Interviewer: Which surface of the target does this binder cover?

Designer: It covers a run of exposed strands, their adjoining loops and a short helix on FliN, a flagellar motor switch protein from Alphaproteobacteria. All structures and binding effects here are computed, and only experiments could confirm them.

Interviewer: The target sequence is MSDEDKAIEGVDVEISVVLGKAIMPIHQLLKMGRGAVIELDAGAEDDAIVLANNKPIAYGGIIIVDDNIGISITDNVKRNLPEF

The starting minibinder, 87 residues long, is PPDIDNSIVELTVIAILDGNGKVIRLRVLIRLFDAKTGELVADFEGIKEKPRVRGRVIPADDTLFFKAQNLPDEMLDPRLREIRANN

Here is the predicted structure of the unmutated complex.
Amino acid sequence: MSDEDKAIEGVDVEISVVLGKAIMPIHQLLKMGRGAVIELDAGAEDDAIVLANNKPIAYGGIIIVDDNIGISITDNVKRNLPEF
Amino acid sequence: PPDIDNSIVELTVIAILDGNGKVIRLRVLIRLFDAKTGELVADFEGIKEKPRVRGRVIPADDTLFFKAQNLPDEMLDPRLREIRANN
Repeated sequence: MSDEDKAIEGVDVEISVVLGKAIMPIHQLLKMGRGAVIELDAGAEDDAIVLANNKPIAYGGIIIVDDNIGISITDNVKRNLPEF
Repeated sequence: PPDIDNSIVELTVIAILDGNGKVIRLRVLIRLFDAKTGELVADFEGIKEKPRVRGRVIPADDTLFFKAQNLPDEMLDPRLREIRANN
């Protein structure tokens, strides 16, 4: 079901986490092979942004173990923190 | 038109999780900014299914490393600048 079809039956919530950003000149991106490594900045204020259906809902510290992400919630985003 | 060859790329990596916290997809956002004006020239989004996010504990105050193989395939294409220059 799409995220926009809530209220029909069984609302699906997609949880996602902004891992970080990288800034580079476009020529650097275009030259990368599949084995290249991109260094991500850990976000503006160091906590990861947790999203529900692409909407910020919380901030938290993250730990990545294998392909799992552990999140320790530090603040609730209901306080209208526009990031867009 | 804006000068795509003089653009700065902002790449944002978003992990999409299942109910156990497993990364099942990556959503990759690319924004291009004119290097002189800072003006947004273009943005793009891609999805990487079944990414290879490999296990190392990365403390919050340390640098995360992202391998280019986890970029969506269309973003690894050598023709990226040609496609994203608003053909």

How do they meet?

Designer: The binder's first strand pairs with the target backbone from I15 to I26. Its first helix lies along target A36 to L40, and a loop reaches target D67 and I69. Each variant mutates the best binder so far, called the template.

Interviewer: What happens with I to V at position 8 and T to P at position 63?

Designer: Predicted binding is about the same, so the template stays. Either residue at 8 only grazes target I23 and M24, and proline in the first helix rests against target E39 as threonine does.

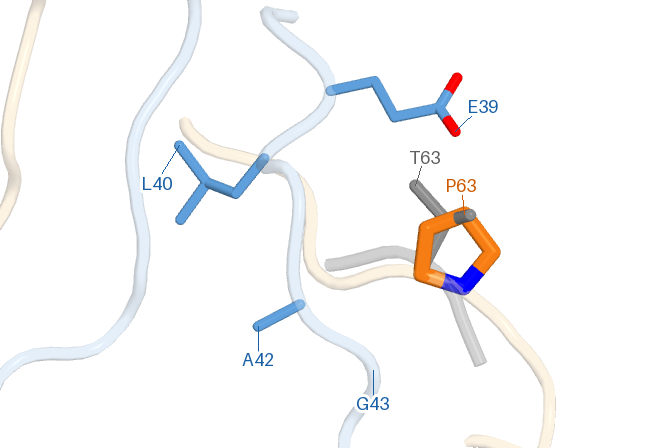
T to P at position 63, with the old side chain gray, the new one orange, and target E39, L40, A42 and G43 blue. In every panel, a dashed line is a polar contact in that particular model; a bond that most other predictions lack is treated as absent in the text.

Interviewer: And D to A at position 5, A to L at position 15 and F to Q at position 66?

Designer: These are predicted to impair binding. Positions 5 and 15 keep their contacts, but the binder sits differently. Its F66 lies against target I38 and L40, whereas polar glutamine finds no lasting partner. Uncovering that hydrophobic patch may be the cost.

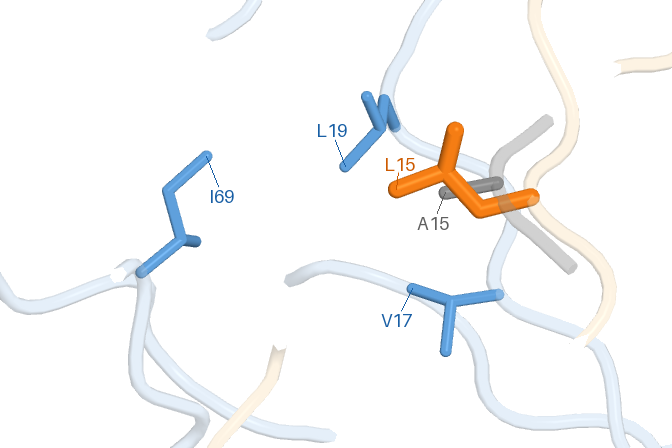
A to L at position 15, beside target V17, L19 and I69.

Interviewer: What about I to W at position 14, I to V at position 16 and A to Q at position 68?

Designer: Predicted binding is weaker. On the first strand, W14 still meets target V18, while V16 keeps target E14 but loses S16. The binder shifts, and Q68 gives up alanine's place against target M32, R34 and A36. No single mutation can be blamed.

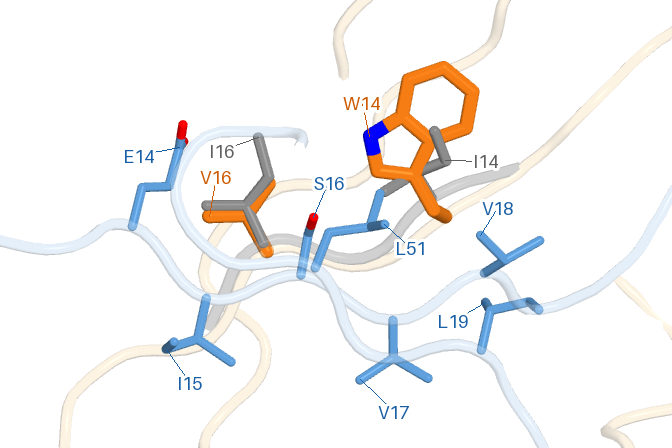
I to W at position 14 and I to V at position 16, with target E14, S16, V18 and L51.

Interviewer: Suppose we pair V to I at position 9 with I to V at position 16.

Designer: That is predicted to improve binding, and it becomes the template. Binder I9 keeps the backbone hydrogen bond to target M24 and touches M24 and L29, while its neighbor I8 settles against target M24 and P25. Binder V16 preserves the existing contacts. Isoleucine's extra carbon may fill the hydrophobic site better, though its effect is not isolated.

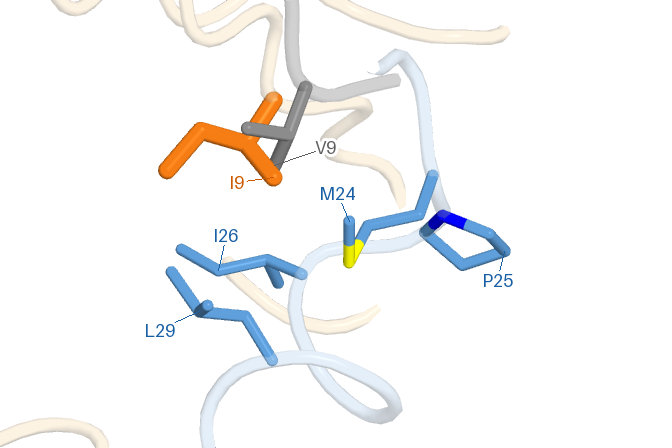
V to I at position 9, near target M24, P25, I26 and L29.

Interviewer: How about R to P at position 25, F to Q at position 66 and N to Y at position 87?

Designer: Predicted binding is far weaker, and the binder cannot be placed reliably. In the template, R25 forms a salt bridge with target E14, F66 covers target I38 and L40, and N87 has no stable partner. Proline removes that charge and may disrupt the second strand, compounding the loss of the hydrophobic ring.

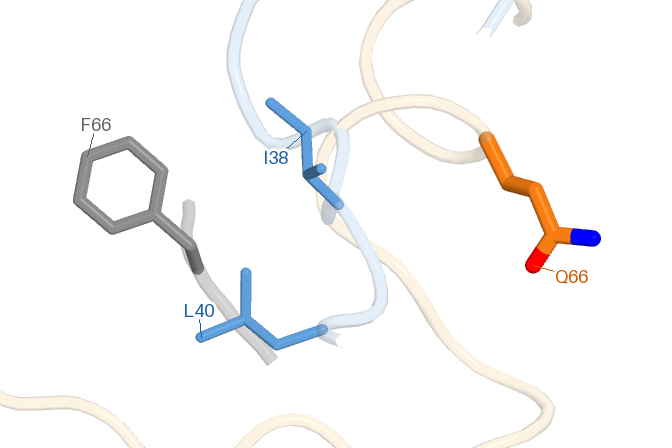
F to Q at position 66, with the variant laid onto the template's pose beside target I38 and L40.

Interviewer: And V to L at position 23 with L to Y at position 64?

Designer: Computed binding hardly changes, and neither is kept. Binder L23 loses contact with target I69, while Y64 trades target L19 for packing against A42 and A44. Both retain their backbone hydrogen bonds, which may explain the tolerance.

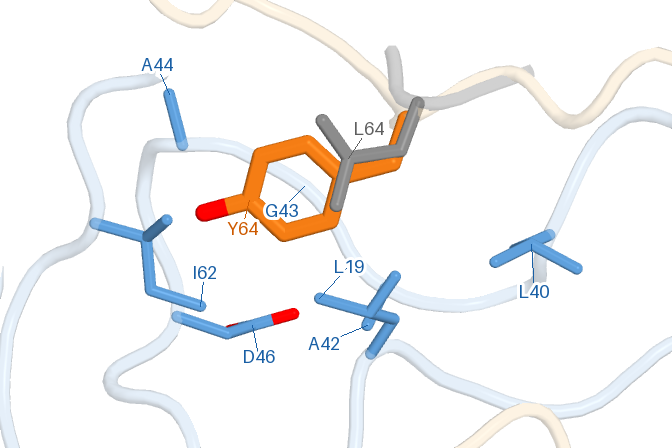
L to Y at position 64, among target L19, L40, A42, G43 and A44.

Interviewer: What of I to Y at position 9, L to Y at position 32 and K to M at position 67?

Designer: The combination is computed to be unfavorable. Binder Y9 keeps its backbone bond but moves its packing from target M24 to I26, and binder I8 loses target M24 and P25. Positions 32 and 67 contribute little contact either way, so I suspect the ring fits poorly at 9.

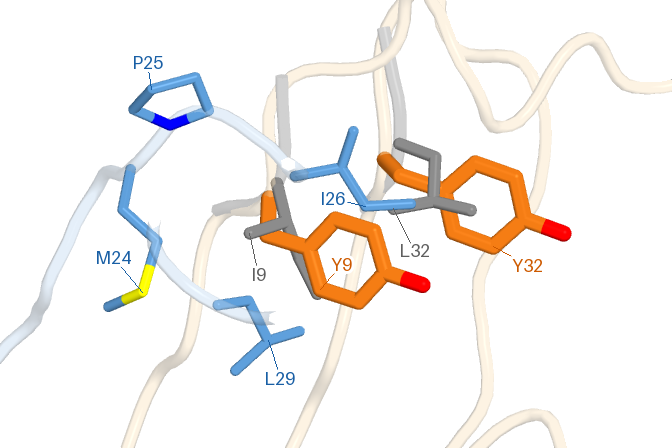
I to Y at position 9 and L to Y at position 32, with target M24, I26 and L29.

Interviewer: Take I to V at position 14, V to I at position 16 and F to R at position 65.

Designer: They are predicted to impair binding. The smaller V14 loses target L51, and binder I16 loses target S16. Arginine replaces the ring's packing against target E39 with a salt bridge, which apparently does not offset the lost packing.

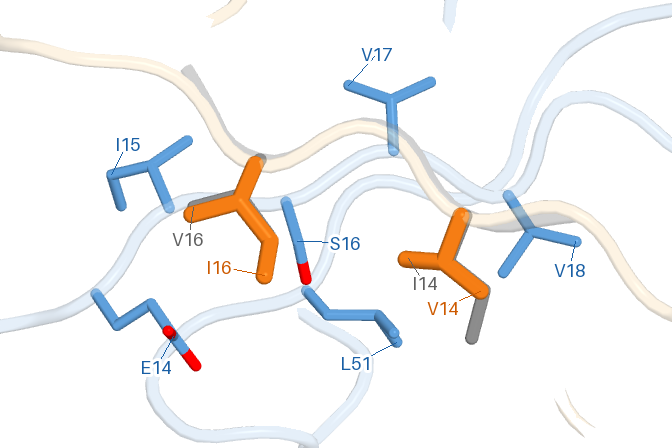
I to V at position 14 and V to I at position 16, facing target E14, S16, V18 and L51.

Interviewer: And I to W at position 8, K to Y at position 22 and R to K at position 56?

Designer: This variant has weaker predicted binding. Binder W8 leaves target M24 and P25 for I23, binder Y22 moves from target D67 to N68, and K56 only brushes the target. The large rings may unsettle both ends of the strand pairing.

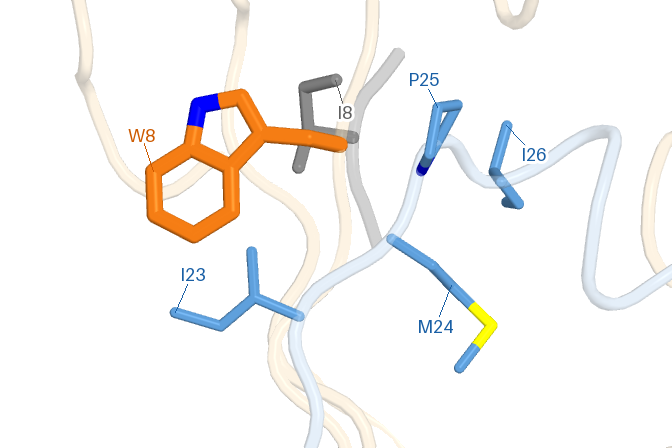
I to W at position 8, alongside target I23, M24, P25 and I26.

Interviewer: What does F to R at position 65 do with A to D at position 68?

Designer: The pair is computed to be strongly unfavorable. The binder shifts, position 65 leaves target V37 and E39, and position 68 leaves target M32 and A36. Charges are costly to bury on largely nonpolar surfaces, which could explain the result.

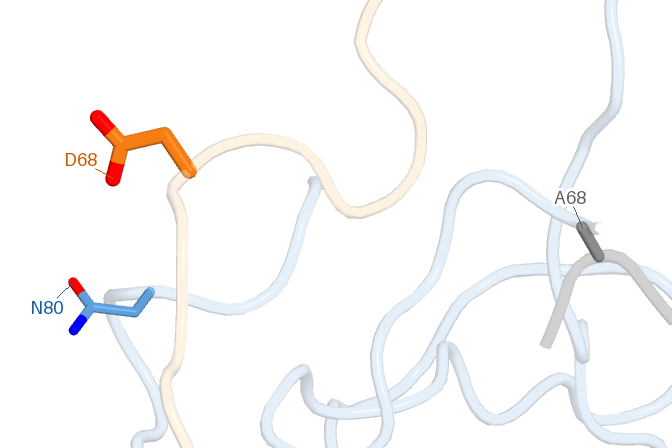
A to D at position 68, with the old binder laid onto the new pose near target N80.

Interviewer: And K to L at position 22, A to P at position 68 and Q to R at position 69?

Designer: Predicted binding is essentially unchanged, as is the template. The pose shifts and positions 68 and 69 disengage, but binder L22 adds target N68 and binder L11 gains target I38. Alanine's contacts at 68 therefore seem replaceable.

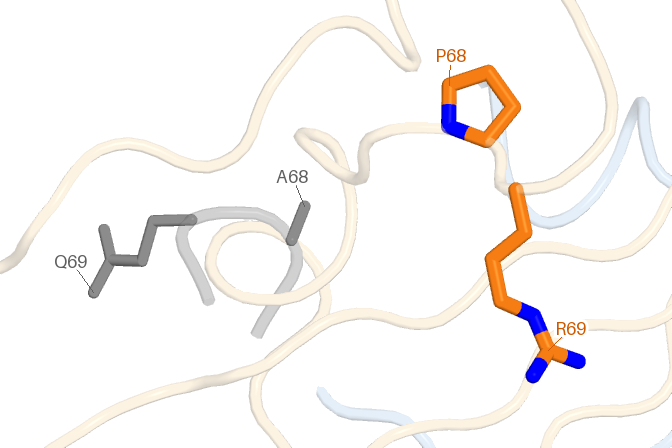
A to P at position 68 and Q to R at position 69, with the old binder laid onto the new pose.

Interviewer: What about T to V at position 63, F to W at position 66 and K to L at position 67?

Designer: Predicted binding is stronger, and all three enter the template. Position 63 moves from target E39 to L29 and I38, a hydrophobic site suited to valine. Binder W66 has no lasting contact, and L67 only skims target I26 and L29. The helix has shifted: binder R56, I58 and A60 now make the backbone bonds to target L40, I38 and A36. The gain may come from this whole rearrangement, which keeps target I38 covered.

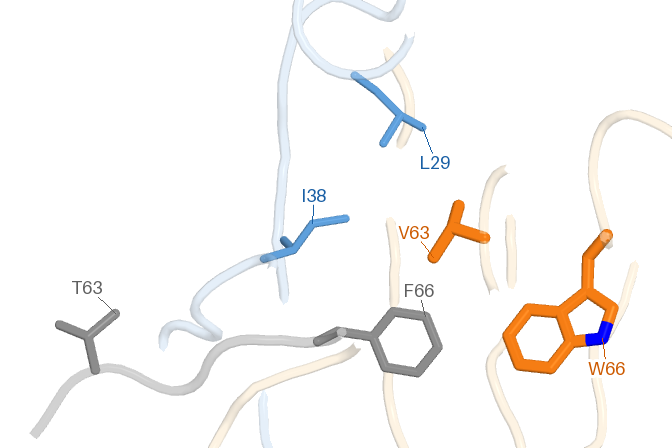
T to V at position 63 and F to W at position 66, with the old binder laid onto the new pose by target L29 and I38.

Interviewer: How do I to R at position 9 and I to L at position 58 fare?

Designer: They are predicted to impair binding. Arginine keeps its contacts but brings a charge among hydrophobic target M24, I26 and L29. On the fourth strand, L58 retains its backbone bond to target I38 but loses the packing. Either could matter.

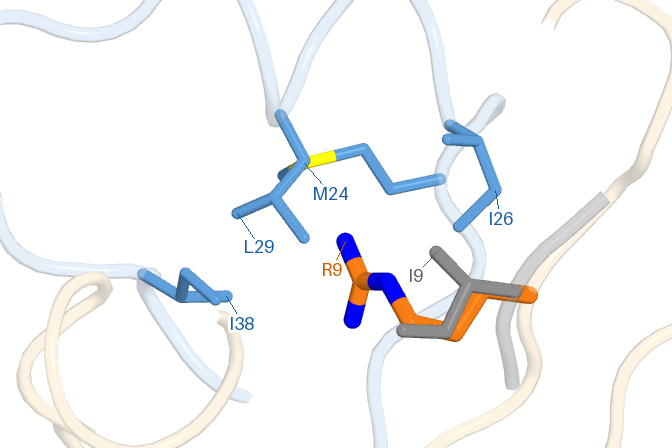
I to R at position 9, among target M24, I26, L29 and I38.

Interviewer: And D to W at position 5, P to K at position 51 and D to Y at position 77?

Designer: These loop mutations are computed to be unfavorable. Binder W5 gains target H27, Y77 still meets target L30, and K51 loses proline's faint touch on target D67. Those contacts explain little, though elsewhere binder V53 loses its hydrogen bond to target D67 and binder V63 leaves target I38.

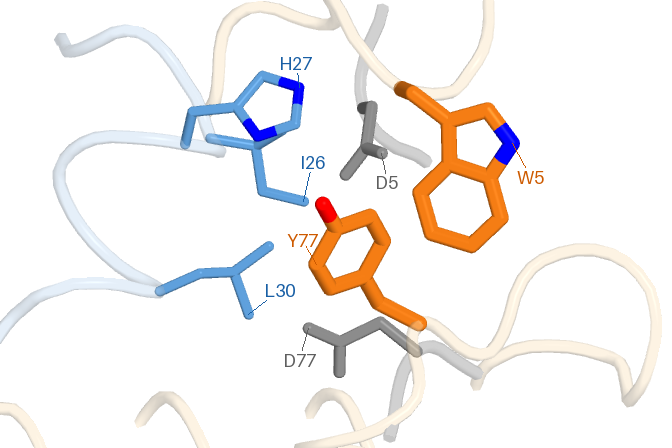
D to W at position 5 and D to Y at position 77, near target I26, H27 and L30.

Interviewer: Consider I to T at position 8, G to A at position 19 and D to T at position 77.

Designer: Predicted binding holds level, and the template stays. Binder T8 loosens from target M24 and P25, T77 loosens from target L30, and position 19 remains unengaged. That packing appears dispensable.

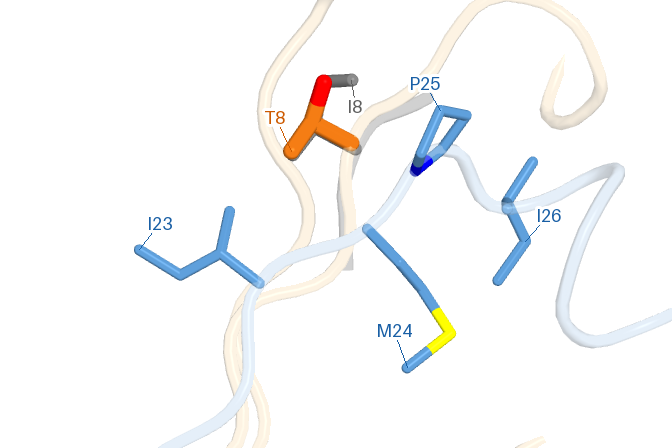
I to T at position 8, beside target I23, M24, P25 and I26.

Interviewer: What about I to P at position 4, N to L at position 20 and R to N at position 27?

Designer: They are computed to be about neutral and are not kept. Binder P4 has less contact with target I26, L20 still only grazes target N68, and the shorter N27 loses the hydrogen bond to target N54. These contacts seem secondary.

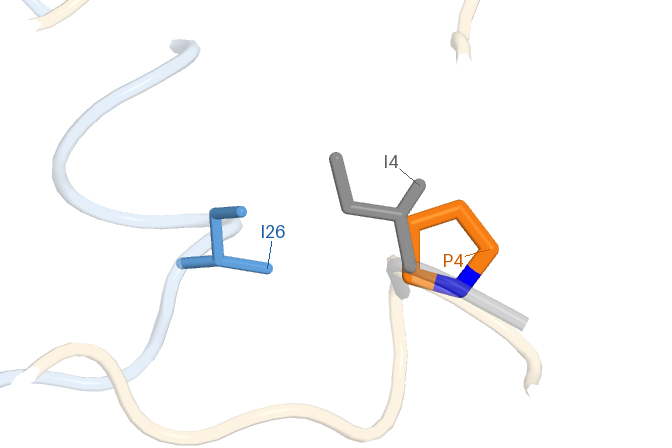
I to P at position 4, next to target I26.

Interviewer: And D to E at position 43 with D to T at position 77?

Designer: There is little change in predicted binding, so neither is carried forward. Position 43, on the third strand, has no stable target contact, and T77 again eases away from target L30 without evident cost.

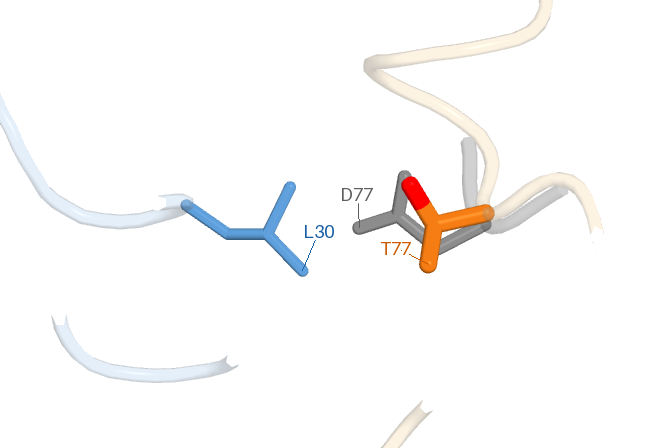
D to T at position 77, next to target L30.

Interviewer: How about A to Y at position 15 and L to F at position 64?

Designer: Predicted binding is comparable, and the template stands. Binder Y15 keeps target L19 and reaches I69, while F64 covers target L29 and L30 as leucine does. Binder V63 loses its packing, perhaps cancelling any gain.

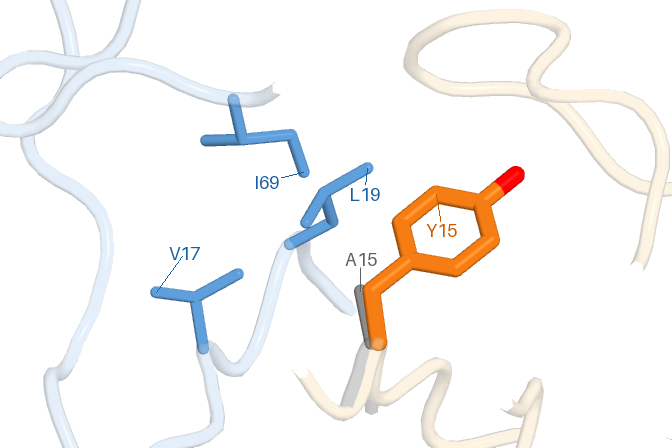
A to Y at position 15, with target V17, L19 and I69.

Interviewer: And I to K at position 9 with V to H at position 23?

Designer: That is predicted to impair binding severely. The first strand slips: binder K9 bonds to the backbone of target I26, and binder L11 takes over target M24. Binder H23 loses valine's backbone bond to target D67 and its packing on D67 and I69. Polar replacements probably dislodge both ends of the pairing.

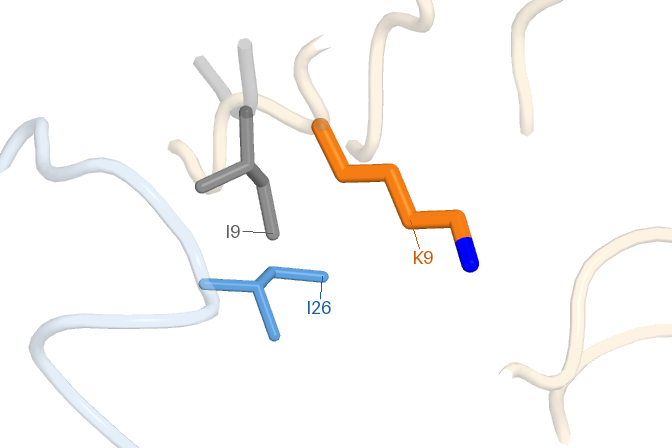
I to K at position 9, with the old binder laid onto the new pose near target I26.

Interviewer: Which design is best overall?

Designer: It carries V to I at position 9, I to V at position 16, T to V at position 63, F to W at position 66 and K to L at position 67. Its predicted binding is far stronger than the starting binder's, with a confidently modelled interface.

Its sequence is PPDIDNSIIELTVIAVLDGNGKVIRLRVLIRLFDAKTGELVADFEGIKEKPRVRGRVIPADDVLFWLAQNLPDEMLDPRLREIRANN

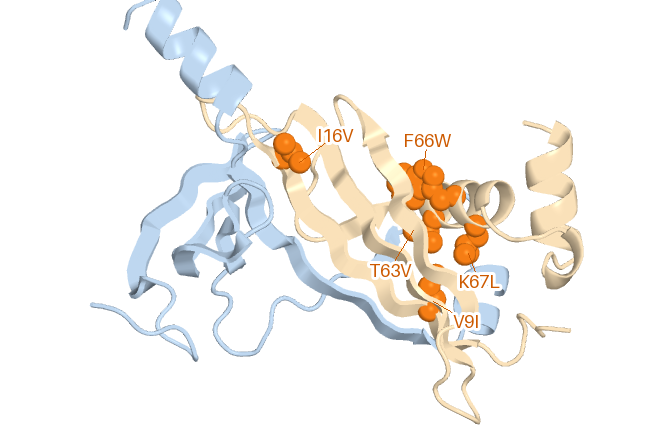
The whole final complex, with the target pale blue, the binder pale orange and side chains that differ from the start as orange spheres.

Interviewer: What does this target want from a binder?

Designer: The predictions favor a strand, binder S7 to L17, paired with the target's exposed backbone and supported by nonpolar side chains. That means isoleucine at 9 against target M24 and I26, with L11, V13, I14 and L17 along the binder strand, and valine or leucine at 23. Binder E10 and R25 complement target K21 and E14, though neither salt bridge is tested alone.

They also favor covering the hydrophobic surface around target L29, L30 and I38, here with binder I58, A60, V63 and L64. Positions 4, 27 and 77 appear more forgiving.

Since the mutations come in groups, the warnings are inferences. The predictions disfavor a charge or tyrosine at 9, tryptophan at 8 and histidine at 23 and, with the helix in its earlier placement, arginine at 65, glutamine at 66, and aspartate or glutamine at 68.